Researcher: The surface this nanobody covers is a loop and its neighbouring helices on ClpS, the adapter protein of the bacterial ATP-dependent Clp protease.

The target sequence is: MPDEPPVPPVKPPTQPARDGGAGGAVVAERKAQRVKPPSLYQVVLLNDDYTPMEFVVMVLQHYFQRDLETATHIMLKIHHEGRGVCGVYPKDVAATKVELVLAAARRDGHPLQCIMEAA

The starting binder is: EVQLLESGGGEVQPGGSLRLSCAASGFRVRFAAMSWYRQAPGKQREWVSTISVEGDTSYAESVKGRFTISRDNAKNTLYLQMSSLRAEDTAVYYCAANRGWGRAPLYGEPPPNLYWGQGTLVTVKP

Predicted structure:
């Protein structure tokens, strides 16, 4: 049982990209509703039984610029709730953060999982 | 490399006091659940006290009110202040660190991220 890889998180549904508008009929009025791809993504760390707490704190400080108190709080939240939000970023920045965190974890031999989700 | 080095044991009269130290290297005690255990001759190792990452302390019933666990994050050291010592406190005292959230393995393997010192002997003369 401890040898099992972490179960991937169930991602919340993301809205498909849609173009919808009531333009042309409304002068100077903003559209009431428009479906578009999410502009912001949250980066999430997932709990596992093997990654040291100090490594998680280091990741939060170095890659997400959290101070020690905040990084420690998020680390404890990851443990207690199974996941914790590290920060919210535009899609390309969030993707880069995920990649850097996973590379750092694998280099140090940790199974830490990091994902991104529409905010 | 993670190492835990206990010191401060020795002989003491009943009612006396000792302070045990556990110097840690290879990790910061701030980010581990730190514990003291003890083992009297011929007996199983028993839990004595724990200080959590959050700083919450807990104690075995047999030592409450007499022992105080503390840590000094700047010195990276765990302490056990023992007072009102009794003959039944005679044991080898071990420092332990849990650096992760790991559960005990099913097949007798040590829990991941759990580390032990070599122990320091406390003798309370009868």
């Amino acid at each position: 049982m401890p040898d099992e890889p972490p179960v991937p998180p169930v991602k919340p549904p993301t809205q498909p990209a849609r173009d919808g508008g009531a333009g042309g009929a409304v002068v100077a009025e903003r559209k009431a509703q428009r479906v578009k791809p999410p502009s912001l993504y949250q980066v999430v760390l997932l709990n596992d039984d093997y990654t040291p707490m100090e490594f998680v704190v280091m990741v939060l400080q170095h890659y997400f610029q959290r101070d020690l108190e905040t990084a420690t709080h998020i680390m404890l939240k990851i443990h207690h709730e199974g996941r914790g939000v590290c920060g919210v970023y535009p899609k390309d920045v969030a993707a880069t953060k995920v990649e850097l965190v996973l590379a750092a974890a694998r280099r140090d031999g940790h199974p830490l999982q990091c994902i991104m989700e529409a905010a | 490399e993670v190492q835990l080095l206990e010191s401060g044991g020795g002989e003491v009269q009943p009612g006396g006091s000792l302070r045990l130290s556990c110097a840690a290297s290879g990790f910061r005690v701030r980010f581990a659940a730190m514990s003291w255990y003890r083992q009297a001759p011929g007996k199983q190792r028993e839990w004595v006290s724990t200080i959590s990452v959050e700083g919450d302390t807990s104690y075995a019933e047999s030592v409450k009110g007499r022992f105080t666990i503390s840590r000094d994050n700047a010195k990276n050291t765990l302490y056990l202040q023992m007072s009102s010592l009794r003959a039944e406190d005679t044991a080898v005292y071990y420092c332990a660190a849990n650096r992760g959230w790991g559960r005990a393995p099913l097949y007798g393997e040590p829990p991941p991220n759990l580390y032990w010192g070599q122990g320091t002997l406390v003798t309370v003369k009868p």

How do they meet?

Modeller: The binder's CDR1 and CDR2 rest against the helices, while CDR3 also reaches the loop. Numbering is sequential along each chain. Every structure here is computed, and every effect on binding comes from calculation rather than experiment. Each step modifies the baseline, the best design so far.

Researcher: What happens to binding with the binder substitutions F to Y at position 27, R to W at 28 and F to L at 31?

Modeller: It is predicted to weaken, so the baseline stays. In CDR1, F27 grazes target E54, R28 makes a backbone hydrogen bond to it, and F31 nestles against target E54, V57, L68 and T72. Leucine may fill that patch less well, but the variant cannot be placed reliably.

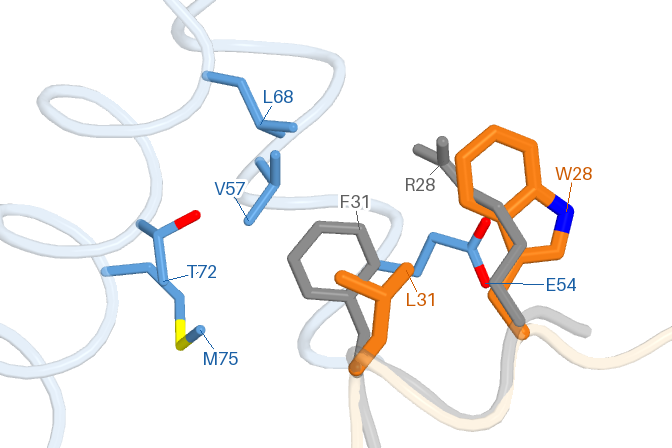
F to L at 31 and R to W at 28 are overlaid on the baseline pose near target E54, V57 and L68, with old side chains gray, new ones orange and target residues blue. In every panel, a dashed line is a polar contact in that particular model; a bond that most other predictions lack is treated as absent in the text.

Researcher: Is F to V at position 31, with G to R at 102, a neutral change?

Modeller: No, it is predicted to be detrimental, and both are dropped. Binder G102 only brushes target D49, so arginine adds considerable bulk beside the loop, while valine has less reach than the F31 ring. Either could hurt, though the new contacts are uncertain.

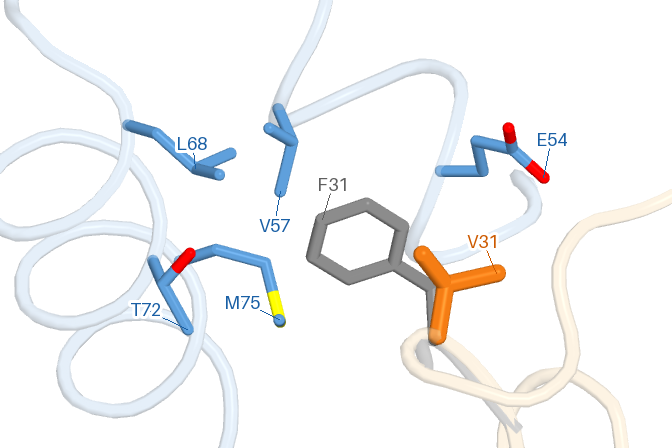
F to V at 31 is overlaid on the baseline pose near target V57, L68 and T72.

Researcher: Which way does binding move with R to I at position 30 and R to T at 99?

Modeller: Downward in the prediction, so neither is kept. Binder R30 skims target L68 and T72, and R99 pairs its backbone with that of target M53. Threonine could in principle keep that bond, and without a dependable pose the loss is unexplained.

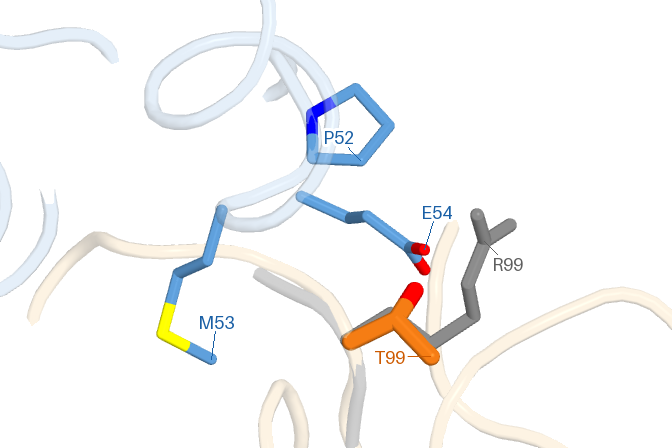
R to T at 99 is overlaid on the baseline pose beside target P52, M53 and E54.

Researcher: Is G to A at position 102, with N to S at 113, an improvement or a regression?

Modeller: A predicted regression, leaving the baseline unchanged. Binder N113 hydrogen-bonds to the backbone of target Y50. Serine may be too short to do so, or alanine may restrict a turn that glycine allows, but the variant's placement is unresolved.

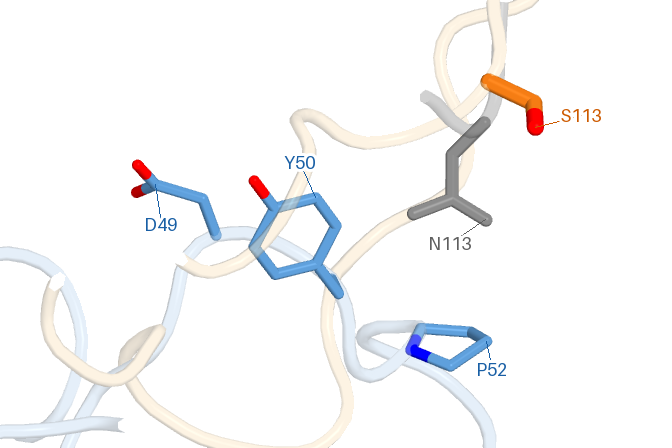
N to S at 113 is overlaid on the baseline pose near target D49, Y50 and P52.

Researcher: What follows from F to I at position 27, F to V at 31 and R to Y at 103?

Modeller: Weaker predicted binding, so all are discarded. No trustworthy pose emerges, but uncharged tyrosine cannot reproduce the salt bridge from binder R103 to target D49. Removing both CDR1 rings may also contribute.

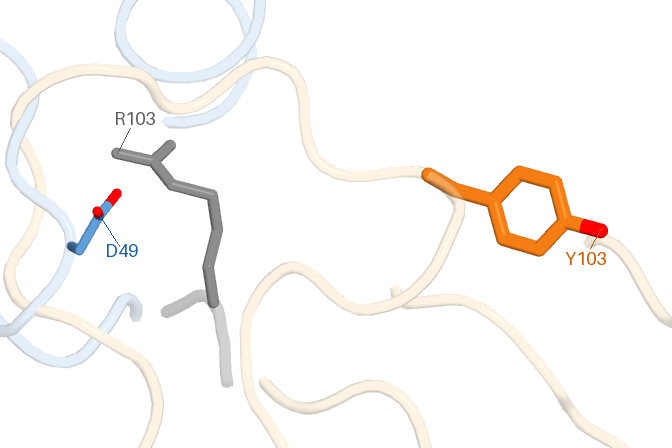
R to Y at 103 is overlaid on the baseline pose beside target D49.

Researcher: Is R to T at position 28, with S to D at 52, neutral for binding?

Modeller: No, it is predicted to be beneficial, and both enter the baseline. Binder T28 keeps the backbone hydrogen bond to target E54 and adds a side-chain bond where arginine merely rested against it. A short hydroxyl side chain plausibly suits that carboxylate. Binder position 52 has no lasting contact before or after, though its contribution cannot be separated.

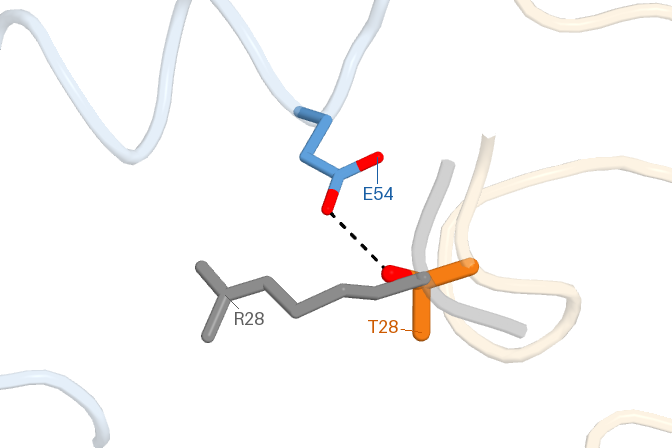
R to T at 28 is shown with target E54.

Researcher: Where does binding go with F to R at position 31 and W to Y at 101?

Modeller: Sharply downward in the model, and the baseline holds. Binder W101 sits in a largely hydrophobic pocket that includes target M53, V56, M75 and I78, while F31 touches target V57 and M75 nearby. A more polar ring in the pocket and a charge beside it could both be costly, although the variant has no reliable placement.

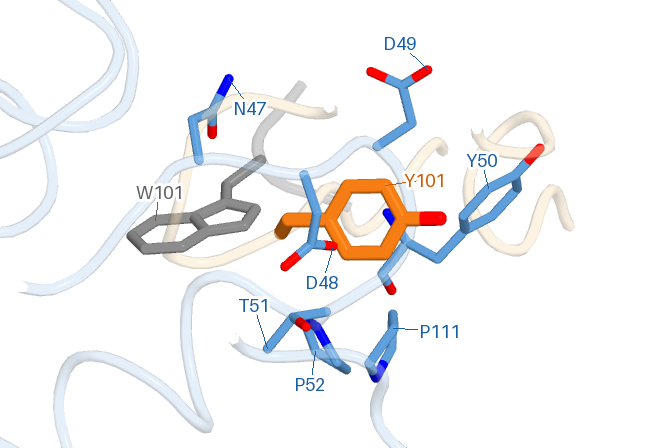
W to Y at 101 is overlaid on the baseline pose along target N47 to P52.

Researcher: Do F to V at position 31, E to Y at 54 and N to W at 113 improve on the baseline or fall behind it?

Modeller: They are predicted to fall far behind and are dropped. The binder's own E54 lies against target L76 and hydrogen-bonds to target H80, while binder N113 now just grazes target Y50. Larger aromatics might disturb those edges as valine shrinks the contact at 31, but the new arrangement is unclear.

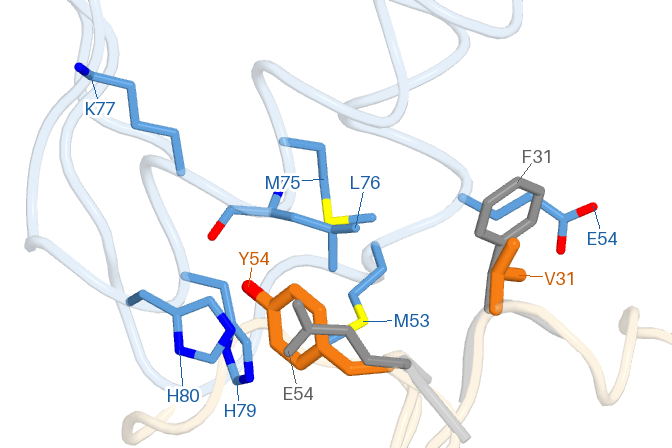
F to V at 31 and E to Y at 54 are overlaid on the baseline pose near target M75, L76 and H80.

Researcher: What is the consequence of D to S at position 52, R to T at 99 and L to F at 114?

Modeller: Predicted binding becomes much weaker, so none carries forward. Binder D52 and L114 have no persistent target contact, whereas R99 leans on target P52 besides bonding to the M53 backbone. Threonine, branched close to its backbone, may suit that spot poorly, though there is no credible pose to check.

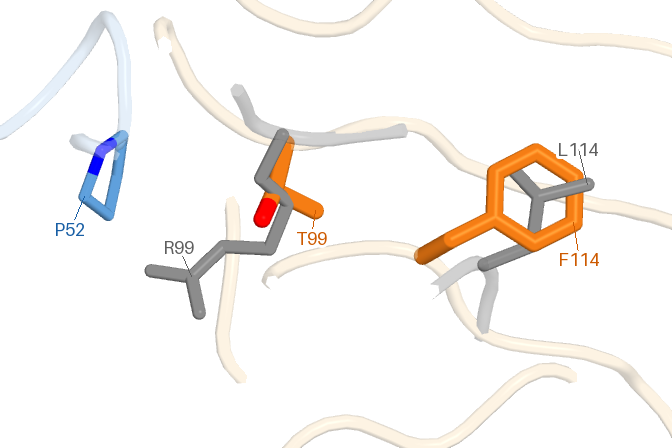
R to T at 99 and L to F at 114 are overlaid on the baseline pose with target P52.

Researcher: Are E to D at position 54, R to L at 99 and W to L at 101 neutral together?

Modeller: No, they are computed to help, and all join the baseline. The pose shifts, and binder L101 fits against target N47, V56, M75 and I78, keeping the backbone hydrogen bonds to T51 and H79. The pocket apparently does not require a large ring. Binder D54 retains the bond to target H80 but leaves L76, and binder L99 keeps the bond to target M53 but leaves P52. Binder R103 also gains contact with target H79, so no single substitution can take the credit.

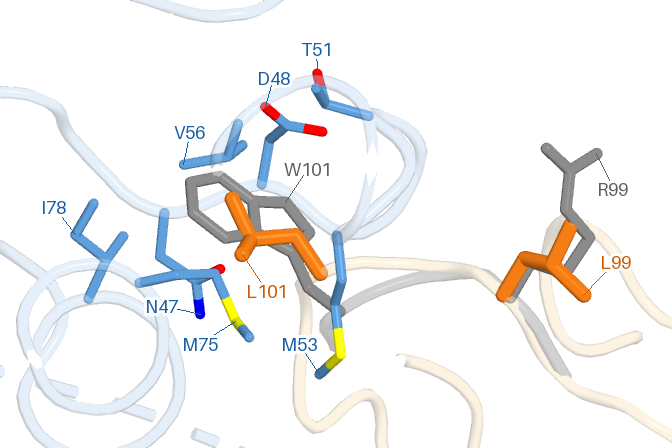
W to L at 101 and R to L at 99 appear near target M53, V56, M75 and I78, with the old binder overlaid on the new pose.

Researcher: Which direction does binding take with D to I at position 54 and R to P at 103?

Modeller: Downward, by prediction, so neither stays. Binder D54 and R103 both hydrogen-bond to target H80, which their replacements' side chains cannot do. In a shifted pose, I54 meets target L76 and P103 only skims target N47, D49 and H79. The lost bonds probably outweigh the new packing, including that of binder L101 against target T51.

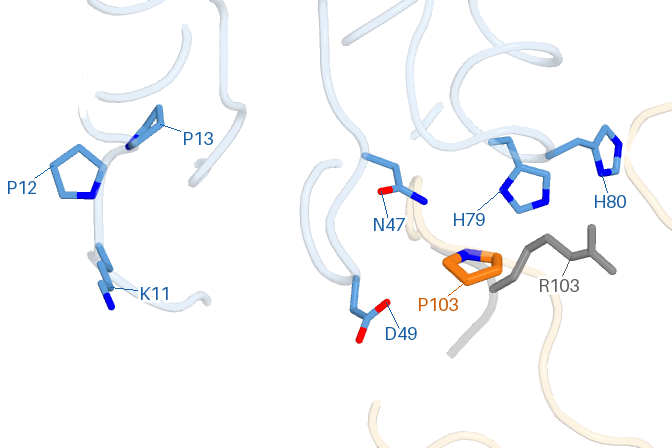
R to P at 103 is shown with target N47, D49, H79 and H80.

Researcher: Is the variant with G to R at position 100, A to L at 104 and E to Y at 109 an advance or a setback?

Modeller: A large predicted setback, and it is discarded. Binder G100 lightly touches the target loop, whereas R100 presses against target D49 and Y50, and the pose moves. Binder positions 104 and 109 form no stable contact either way. Bulk at 100 may displace CDR3, but the contacts alone do not explain so large a loss.

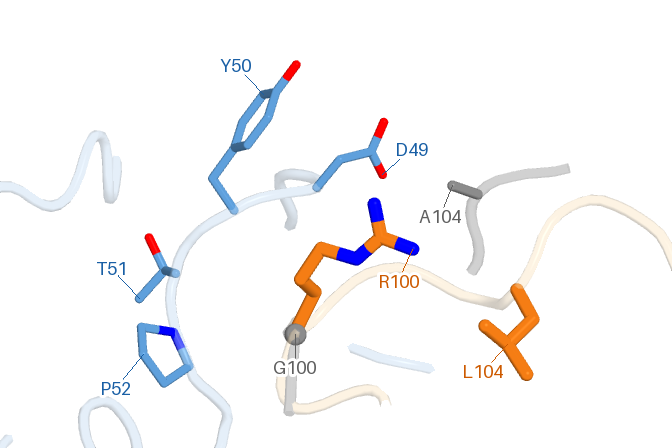
G to R at 100 and A to L at 104 are shown with target D49 to P52.

Researcher: What do L to R at position 99, L to I at 101 and A to P at 104 do to binding?

Modeller: They strengthen it in the model, giving a new baseline. Binder I101 keeps leucine's contacts and adds packing with target D48, T51, M53 and H79, suggesting a better-fitting shape. Binder R99 regains target P52. As the pose shifts, binder N113 bonds to the backbone of target D49, and F31 loses target T72. Like alanine, P104 has no steady contact, though it might stiffen CDR3. The individual effects remain entangled.

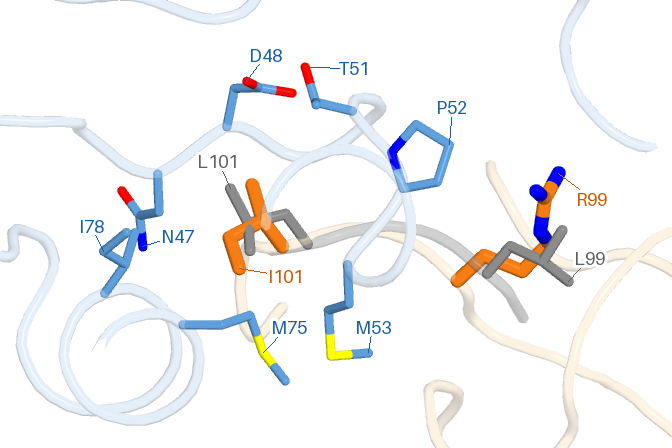
L to I at 101 and L to R at 99 are shown with target D48, T51, P52, M53 and I78.

Researcher: Is it neutral to substitute T to G at position 28, R to V at 103 and L to W at 114?

Modeller: No, it is expected to be harmful, and the baseline stands. Binder G28 loses the hydrogen bonds to target E54. V103 still touches target H79 but gives up H80, and binder position 114 remains without a steady partner. Binder D54 also stops packing against H80. A new bond from binder D52 to target H79 apparently does not compensate.

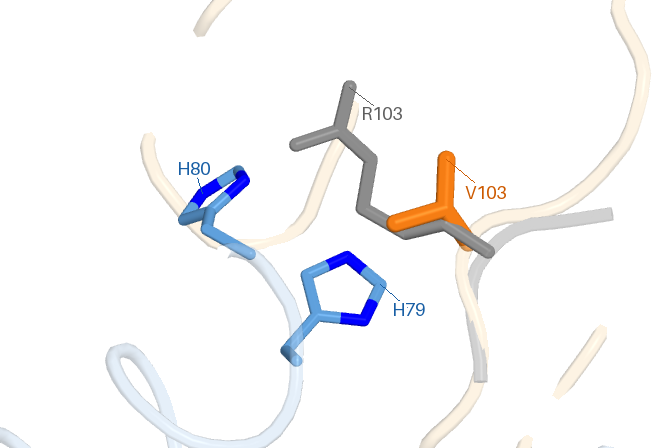
R to V at 103 is shown with target H79 and H80.

Researcher: Which way does binding shift with R to H at position 30, F to R at 31 and G to Y at 102?

Modeller: Steeply downward in the prediction, so none is retained. Binder R30 is peripheral, but F31 covers target E54, V57 and M75, and G102 now bonds backbone to backbone with target D48. Charge on that partly hydrophobic patch or bulk against the loop could be responsible, though the variant's pose is undetermined.

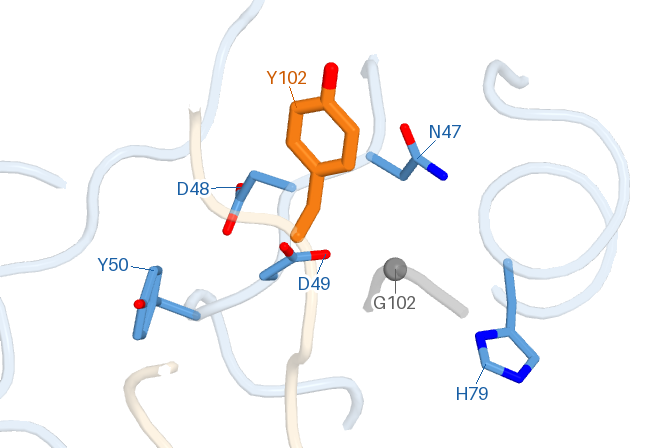
G to Y at 102 is overlaid on the baseline pose near target N47, D48, D49 and H79.

Researcher: Which design comes out best overall?

Modeller: The current baseline, which is predicted to bind far better than the start. It carries the new residues T28, D52, D54, I101 and P104, with position 99 back to arginine.

Its sequence is: EVQLLESGGGEVQPGGSLRLSCAASGFTVRFAAMSWYRQAPGKQREWVSTIDVDGDTSYAESVKGRFTISRDNAKNTLYLQMSSLRAEDTAVYYCAANRGIGRPPLYGEPPPNLYWGQGTLVTVKP

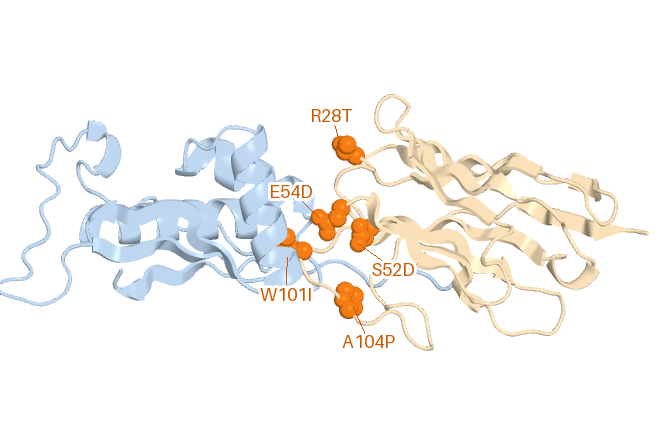
The whole final complex shows the target in pale blue and the binder in pale orange, with side chains that differ from the start as orange spheres.

Researcher: What does this target want from a binder?

Modeller: The predictions favor a branched hydrophobic residue at binder position 101, isoleucine in the best design, seated among target M53, V56, M75 and I78. Around it, the backbone of binder R99, I101 and G102 pairs with target M53, T51 and D48. They also favor keeping binder F31 against target V57 and M75, and polar partners at the rim: T28 for target E54, D54 and R103 for target H80, and N113 for the target loop's backbone.

They disfavor variants that shrink or charge F31, replace the glycines at 100 or 102, put threonine at 99, or remove the rim's hydrogen bonds. Because the substitutions always come in groups, each of these preferences is an inference.